Interviewer: The target is 2-phospho-L-lactate guanylyltransferase from Nitrososphaerota: MRTAAIIPVKSFERAKTRLGIGGRRRSELCRLMLAEVLGAAAGSSHIDEVVVVTRDPEAARMGRGAGATVLDDPEEAGVNEAIAIADRHVAGSGLDASIVLPQDIPFMTSDEIAFLMGHAAPPSFVIVVPSRRFDGTNALVRMPGGIMRTHYDEDSYRIHLAEAGKVTPNAALLFSAGMMADIDTMEDITQMPEAGRKPDVARRIREIAGA

The starting design is a nanobody: QVQLQESGGGLVQAGGSLRLSCAASERTLSTYAMGWFRQGPGKEREFAAAINWNGDVTYYADSVKGRFTISRDNDKNTVYLQMNSLKPDDTAVYYCAALPDGVVIWFLSDSYYDYWGQGTQVTVSS

Predicted complex (target, then binder):
């Protein structure tokens, strides 16, 4: 089963405005978190291609440096539109499955990707990993890679499960702590529930954010 | 090995309510994901509801959403299905199922659940 990791990346200047920190520090934080997500994806034996979708020139350089295919997102119309760009690429490349990985889950590890893919159910399946607050979706595994459109816009993990049920009997909700630990608010940084997974990364996040 | 026993089935008029229970023997269910499935006359077994190991997350088939509530009491080693506003189409044998890896809940696909009860009949008269 050949799998693409799809990493949609919002321009750093427009990302994480809810943190309430200066733009230079937000950009530095976004770089740190993307580097961790890219490293985990590129280091996974279960990922055959990393696909970064972005209009941000620095995110594109980081993607290329990690060996990723970089696709342009010139309109930056939203995360679902970025994933659709990647889905067309994946369909044209003959890959079997895809995993969507948000840019803001820095404590995710390659071992967690292996854990998710160990629950694969070919020839068709969907695995949803929710956000830790259970109001959204973080990781999303799909086989075939574009079996359904994504709905990352609202209280989305329930929407993703409902849509998966229309296209495959093999839909699952799976909990993986590092994948569930997105960083979106200062409260997330203050609590940082998965800091122990990557203590140097956690320290750098606190320094950048002034926490 | 987990032995599951459903109870609480029976005959009820349309619009009525029933509460199904699923109790385990031999082993605690506190690390298990649990599901309820049902099989109507002449139909394949279908997913109804699921709950993760600690009860924080539930999911329902569209056909029962808003009418059925799954819950668990890990101290009593029991899972419940509260069924309200019952319809004749809810007539089925209801099965409780357990999956030892409580961090994964497979919806719709009964092939991933390792342990099953014998079933309890629910009959809804018009």
């Amino acid at each position: 089963m050949r799998t693409a990791a799809i990493i949609p990346v919002k321009s750093f200047e427009r990302a994480k405005t809810r943190l309430g920190i200066g733009g230079r520090r937000r950009s530095e934080l976004c770089r740190l978190m993307l580097a961790e997500v890219l490293g985990a994806a590129a280091g996974s034996s279960h990922i055959d291609e990393v696909v970064v979708v972005t209009r941000d020139p620095e995110a594109a350089r980081m993607g290329r440096g990690a060996g990723a295919t970089v696709l342009d997102d010139p309109e930056e119309a939203g995360v679902n539109e970025a994933i659709a760009i990647a889905d067309r690429h994946v369909a044209g490349s003959g890959l079997d499955a895809s995993i969507v990985l948000p840019q803001d889950i820095p404590f995710m590890t390659s071992d967690e990707i292996a854990f998710l893919m160990g629950h694969a159910a070919p020839p068709s399946f969907v695995i949803v990993v929710p956000s830790r607050r259970f109001d959204g979706t973080n990781a999303l595994v799909r086989m075939p890679g574009g079996i359904m459109r994504t709905h990352y816009d609202e209280d989305s993990y329930r929407i993703h499960l409902a849509e998966a049920g229309k296209v495959t009997p093999n839909a699952a909700l799976l909990f993986s702590a590092g994948m569930m630990a997105d960083i979106d608010t200062m409260e997330d940084i203050t609590q940082m529930p998965e800091a122990g997974r990557k203590p140097d990364v956690a320290r750098r996040i606190r320094e950048i954010a002034g926490a | 090995q987990v032995q599951l026993q459903e109870s609480g089935g029976g005959l009820v008029q349309a619009g009525g309510s029933l509460r199904l229970s699923c109790a385990a023997s031999e082993r605690t269910l506190s690390t298990y994901a649990m599901g309820w499935f049902r099989q109507g006359p002449g139909k394949e077994r279908e997913f109804a509801a699921a709950i993760n190991w600690n009860g924080d997350v539930t999911y329902y088939a569209d056909s029962v959403k808003g009418r059925f509530t799954i819950s668990r009491d890990n101290d009593k080693n029991t899972v419940y299905l509260q069924m309200n506003s019952l319809k004749p189409d809810d007539t089925a044998v209801y099965y409780c199922a357990a999956l030892p890896d409580g961090v994964v809940i497979w919806f719709l696909s009964d092939s991933y659940y390792d342990y099953w009860g014998q079933g309890t009949q629910v009959t809804v008269s018009s």

How does it sit?

Designer: All structures and binding outcomes here are computed, not measured. Numbering runs sequentially along each chain, not by an antibody scheme. The binder's CDR3 loop lies along a target strand, with V103, I105 and F107 making backbone hydrogen bonds to target F175, L173 and A171. Alongside, CDR2 covers target F134, L161, L173 and F175.

Interviewer: The first step is V103R+V104D+F107I. The old side chains touch target F115, H119, L161 and the strand. What happens?

Designer: It comes out behind in the prediction, with no reliable placement on the target. Aspartate may be costly beside the nonpolar target L174, but the three edits cannot be separated.

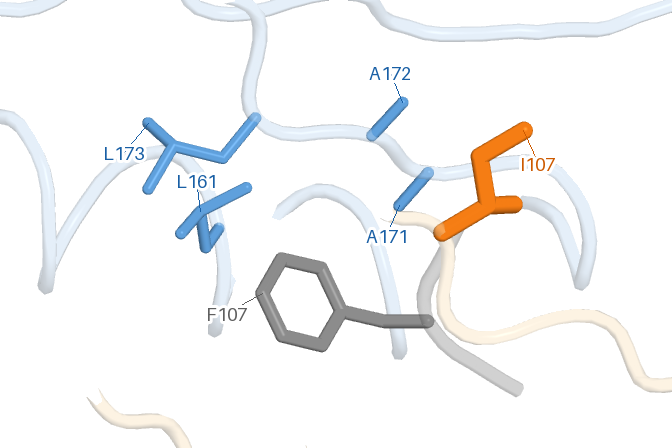
F107I overlaid on the parent pose near target L161, A171, A172 and L173, with the old side chain gray, the new one orange and the target blue. Here and below, any dashes link polar atoms that lie close in one sampled model; a bond that most other predictions lack is treated as absent in the text.

Interviewer: And G102P, where the glycine has no lasting target contact?

Designer: The modelled interaction gets weaker, and the pose is uncertain. Proline restricts the backbone, which may not suit the loop in this setting.

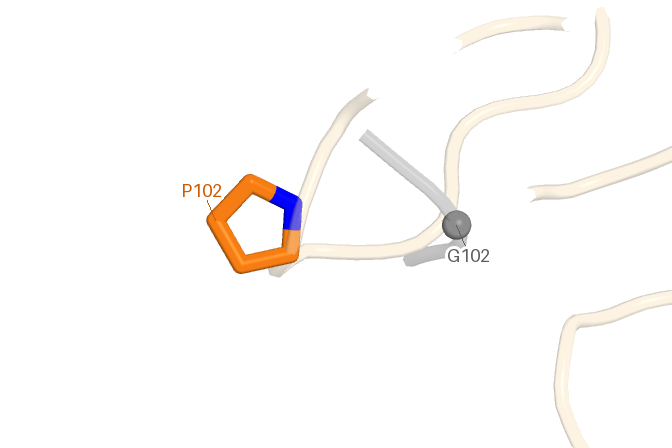
G102P overlaid on the parent pose, with no target residue close enough to draw.

Interviewer: What about V57L+Y59P+L108P+S109H? V57 touches target F134, L173 and F175, and Y59 touches L161. L108 meets target G165 and P169, while S109 hydrogen-bonds to P169 and N170.

Designer: This is expected to be a weaker binder. No dependable pose emerges. Two prolines could distort the backbone, though any of the edits may contribute.

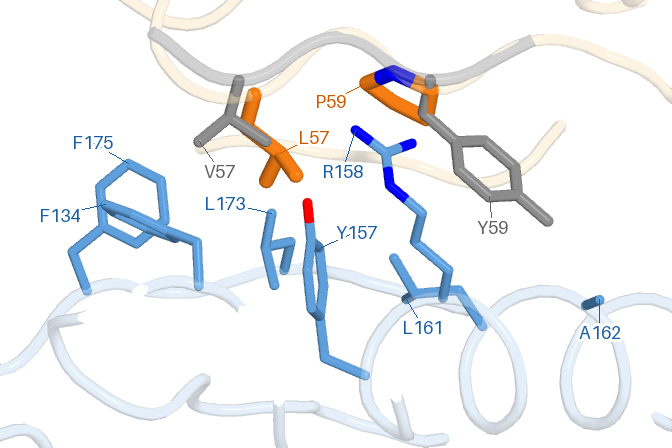
V57L+Y59P overlaid on the parent pose, near target F134, L161, L173 and F175.

Interviewer: How does L108N fare alone, replacing that leucine against target G165 and P169?

Designer: It falls behind in the prediction, so the starting design remains the parent sequence. Asparagine offers less nonpolar surface, but without a trustworthy pose that explanation is tentative.

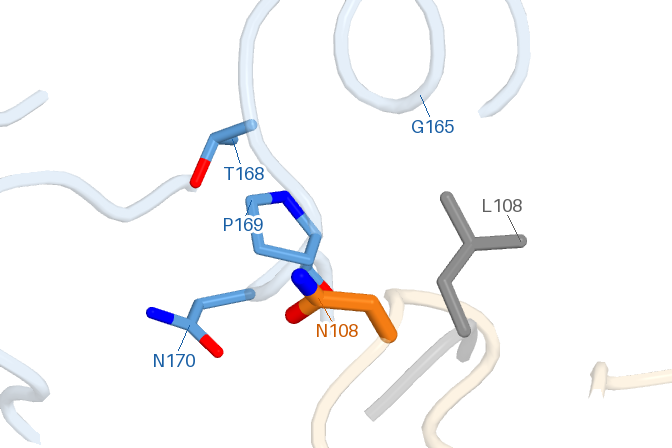
L108N overlaid on the parent pose, beside target G165, T168, P169 and N170.

Interviewer: Next is V103R+L108N+Y112F. V103 contacts target F115 and F175, L108 contacts G165 and P169, and Y112 rests against N170.

Designer: It comes out ahead in the prediction and becomes the parent sequence. R103 keeps the valine's contacts, N108 retains target P169, and F112 touches target A121 as well as N170. Binder W106 gains target I127, while binder D101 loses its hydrogen bond to H119. Since L108N alone is unfavorable, the other edits presumably offset it or change its surroundings.

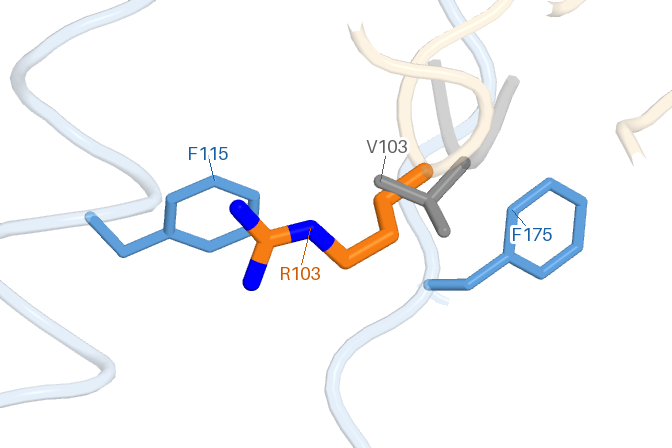
V103R beside target F115 and F175.

Interviewer: Then F107V? The phenylalanine lies against target L161, A172 and L173, and its backbone bonds to A171.

Designer: The modelled interaction gets much stronger, and the edit is carried forward. V107 keeps the backbone bond and now nestles against target A171. The ring's contacts disappear, as does binder W106's contact with I127. Contacts alone do not explain the gain; perhaps the smaller side chain lets the loop settle more easily along the strand.

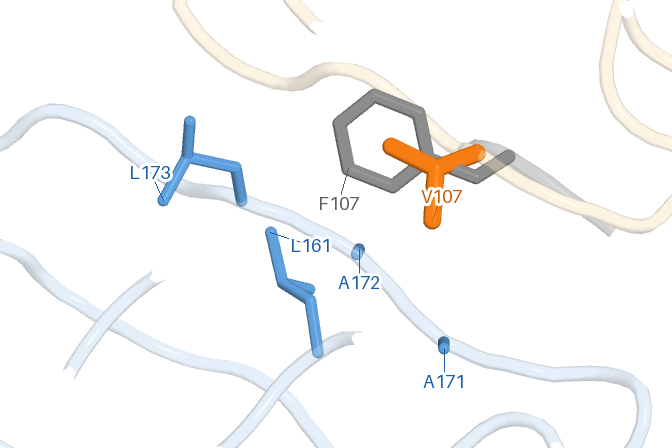
F107V among target L161, A171, A172 and L173.

Interviewer: What does G55F+I105L do? G55 has no regular partner, while I105 bonds to the backbone of target L173 and touches F175.

Designer: The result is expected to be a stronger binder, and both edits enter the parent sequence. F55 reaches target F134 and F175, and L105 keeps only the backbone bond. Binder Y59 gains a hydrogen bond to the backbone of target A162, and binder W106 leaves A121. The new aromatic cluster is a plausible cause, though this step does not isolate it.

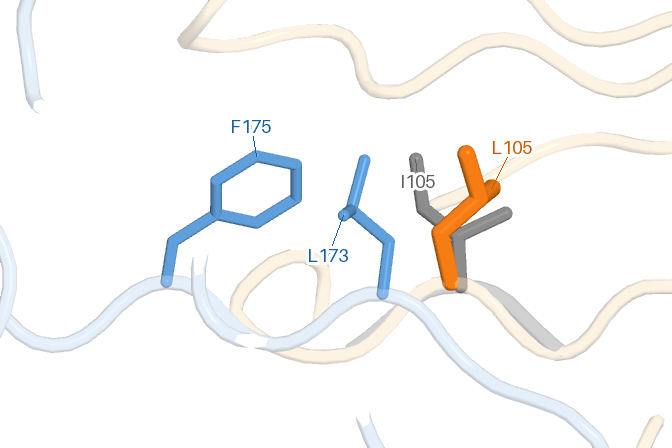
I105L beside target L173 and F175.

Interviewer: Now N54K+G102P+L105I+W106L. N54 has no persistent contact, G102 grazes target F175, L105 bonds to L173, and W106 touches target I127, N170, A171 and A172.

Designer: This moves ahead in the prediction, and all four edits are kept. The pose shifts. I105 holds its backbone bond and now sits among target P130, F134, L173, L174 and F175. L106 touches target L173 and also bonds to its backbone. Contacts at binder positions 54 and 102 are unchanged.

Binder Y59 now hydrogen-bonds to the backbone of target L161 and G165 and touches A171. Binder N52 and V57 leave F175, and binder T58 loses a bond to R158. The shift may explain why proline is now tolerated and why the restored isoleucine reaches further, but no single edit earns the credit.

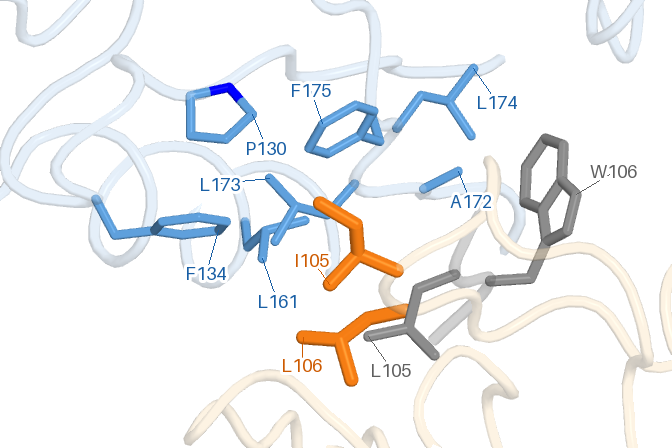
L105I+W106L with target P130, F134, L161 and A172 through F175.

Interviewer: What about L106F, at the leucine that touches and bonds to target L173?

Designer: The modelled interaction weakens. F106 keeps those contacts and adds target L161, A171 and A172, and binder V104 gains H119. However, binder V57 loses target F134 and Y157, and Y59 loses its bond to G165. The larger ring may gain its contacts by displacing CDR2.

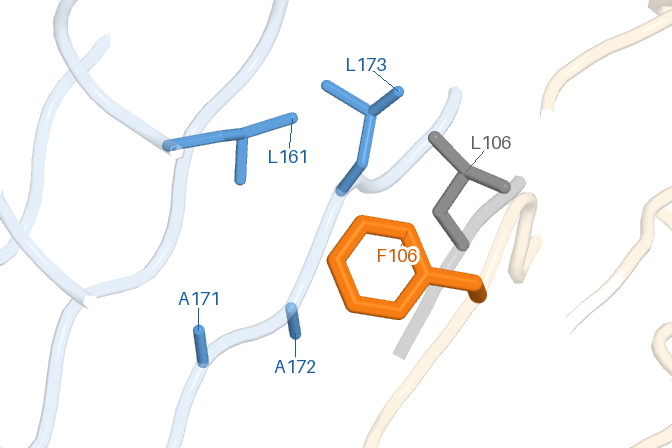
L106F among target L161, A171, A172 and L173.

Interviewer: And Y59S? The tyrosine bonds to the backbone of target L161 and G165 and leans on L161 and A171.

Designer: It comes out far behind in the prediction. S59 makes no sustained contact. Serine has a hydroxyl too, but apparently lacks the reach to deliver it, and it has no ring to cover the target's helix.

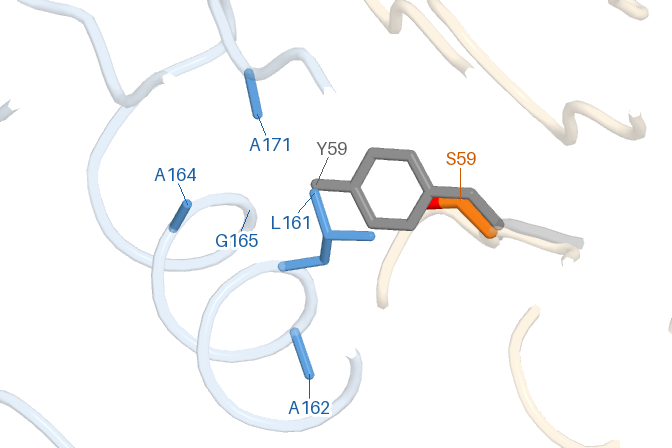
Y59S facing target L161, A162, A164, G165 and A171.

Interviewer: Y59I+R103Y changes that same tyrosine, plus the arginine that touches target F115 and bonds to F175. How does it compare?

Designer: It is expected to be a much weaker binder. I59 touches only target L161. Y103 keeps the arginine's contacts and adds packing against F175. Binder T58 regains its bond to R158, while F112 leaves target H119. Given the serine result, losing tyrosine's hydrogen bonds at 59 is the likelier cause.

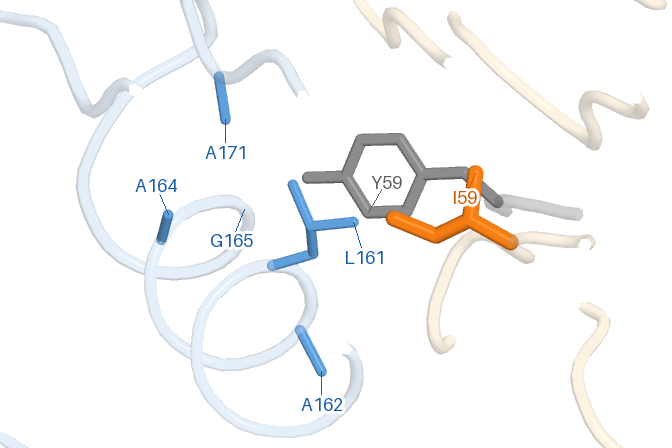
Y59I near target L161, G165 and A171.

Interviewer: Then Y59R+D101Y+F112Y? Y59 holds the target's helix, D101 just brushes target H119, and F112 rests on that histidine.

Designer: The modelled interaction gets far weaker, with no convincing pose. Arginine is long and can donate hydrogen bonds, but probably cannot reproduce the fit of a rigid ring. The accompanying edits may also matter.

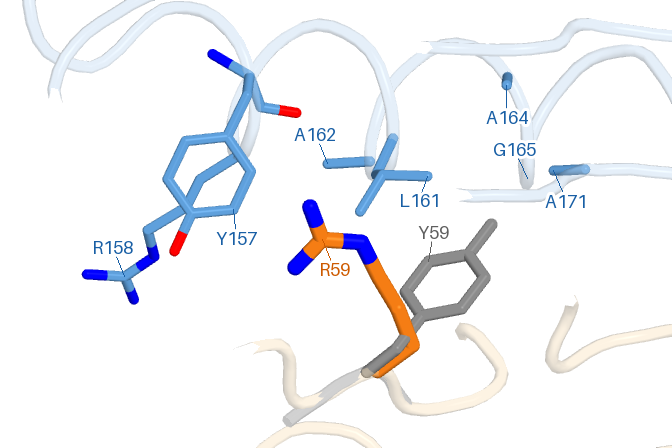
Y59R overlaid on the parent pose, near target Y157, R158, L161, G165 and A171.

Interviewer: What happens with F55G+L106W+V107Q? F55 touches target F134 and F175, L106 engages L173, and V107 touches A172.

Designer: The prediction puts it far behind the parent sequence. G55 loses the aromatic contacts, W106 spreads over target L161 and A171 through L173, and Q107 hydrogen-bonds to target H119. Binder V57 loses Y157, and Y59 loses G165 and A171. This echoes L106F, suggesting that bulk at 106 disturbs CDR2, although the blame cannot be divided.

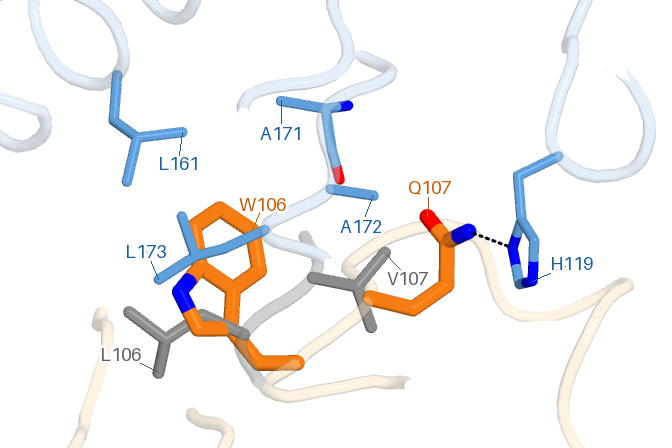
L106W+V107Q with target H119, L161, A171, A172 and L173.

Interviewer: And V104L+L106K, where the old residues lie against target L174 and L173, respectively?

Designer: A much weaker binder is expected, and its position on the target is unresolved. Lysine's charge may be poorly suited to this nonpolar stretch, but neither edit is isolated.

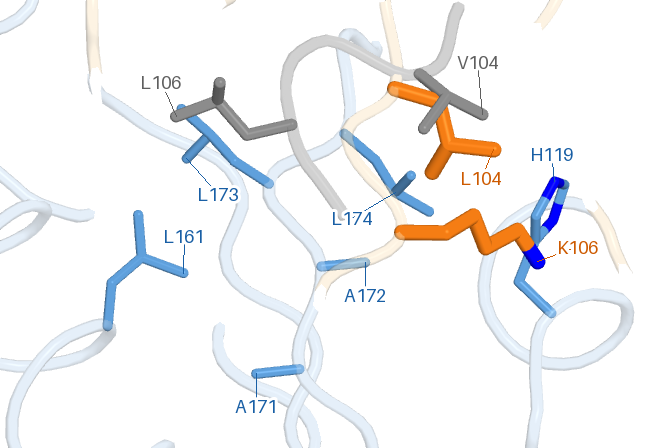
V104L+L106K overlaid on the parent pose, near target H119, L161, L173 and L174.

Interviewer: How about R103N+V104I+S109G? R103 engages target F115 and F175, V104 touches L174, and S109 skims P169 and N170.

Designer: It comes out behind in the prediction. N103 preserves the arginine's contacts, I104 adds target H119, and G109 skims only P169. Binder F112 loses H119. Those small changes do not clearly explain the result.

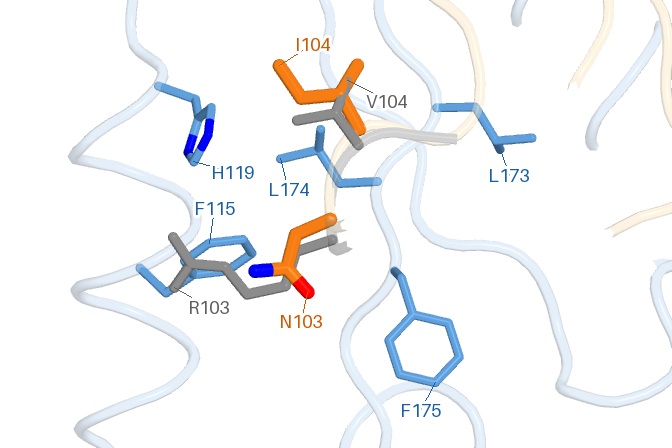
R103N+V104I beside target F115, H119, L173, L174 and F175.

Interviewer: What does F112Y do alone, at the ring resting on target H119?

Designer: The modelled interaction is about the same, so the parent sequence stays. Y112 keeps the contact and adds a hydrogen bond to H119. Binder N108 gains target P169, while V57 loses F134. The new bond may merely replace one made with water.

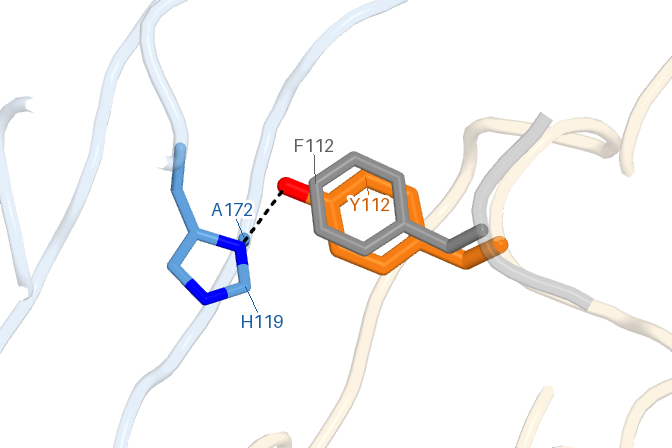
F112Y beside target H119 and A172.

Interviewer: Which design is best overall?

Designer: The one from step eight, which is far ahead of the start in the prediction and has a confidently modelled interface. It carries N54K+G55F+G102P+V103R+W106L+F107V+L108N+Y112F.

Its sequence is: QVQLQESGGGLVQAGGSLRLSCAASERTLSTYAMGWFRQGPGKEREFAAAINWKFDVTYYADSVKGRFTISRDNDKNTVYLQMNSLKPDDTAVYYCAALPDPRVILVNSDSFYDYWGQGTQVTVSS

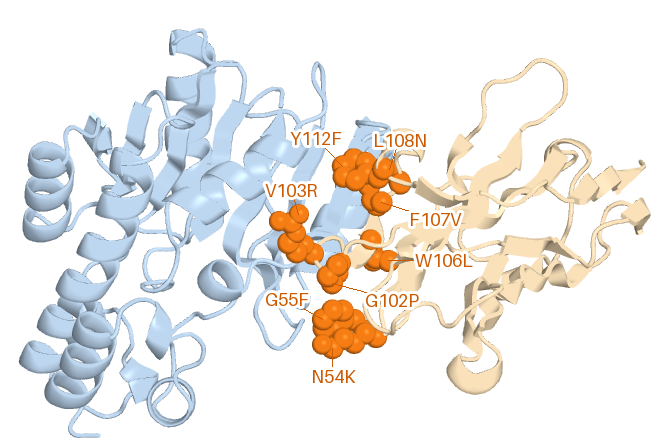
The whole final complex, with the target pale blue, the binder pale orange and side chains that differ from the start as orange spheres.

Interviewer: So what does this target want from a binder?

Designer: The predictions favor a CDR3 that pairs with the target's strand, through backbone bonds from binder 103 to F175, 105 and 106 to L173, and 108 to A171. They favor moderately sized nonpolar side chains in between: V104, I105, L106 and especially V107. Position 103 keeps its backbone bond with several different side chains.

In CDR2, they favor tyrosine at 59, with its ring against the target's helix and its hydroxyl reaching the backbone. Binder F55 and V57 cover the aromatic patch around target F134. Back in CDR3, either phenylalanine or tyrosine serves at 112, against target H119.

The predictions argue against replacing Y59 or putting large rings at 106 or 107, even when those rings add contacts. More tentatively, since those edits come in combinations, they disfavor charges at 104 and 106.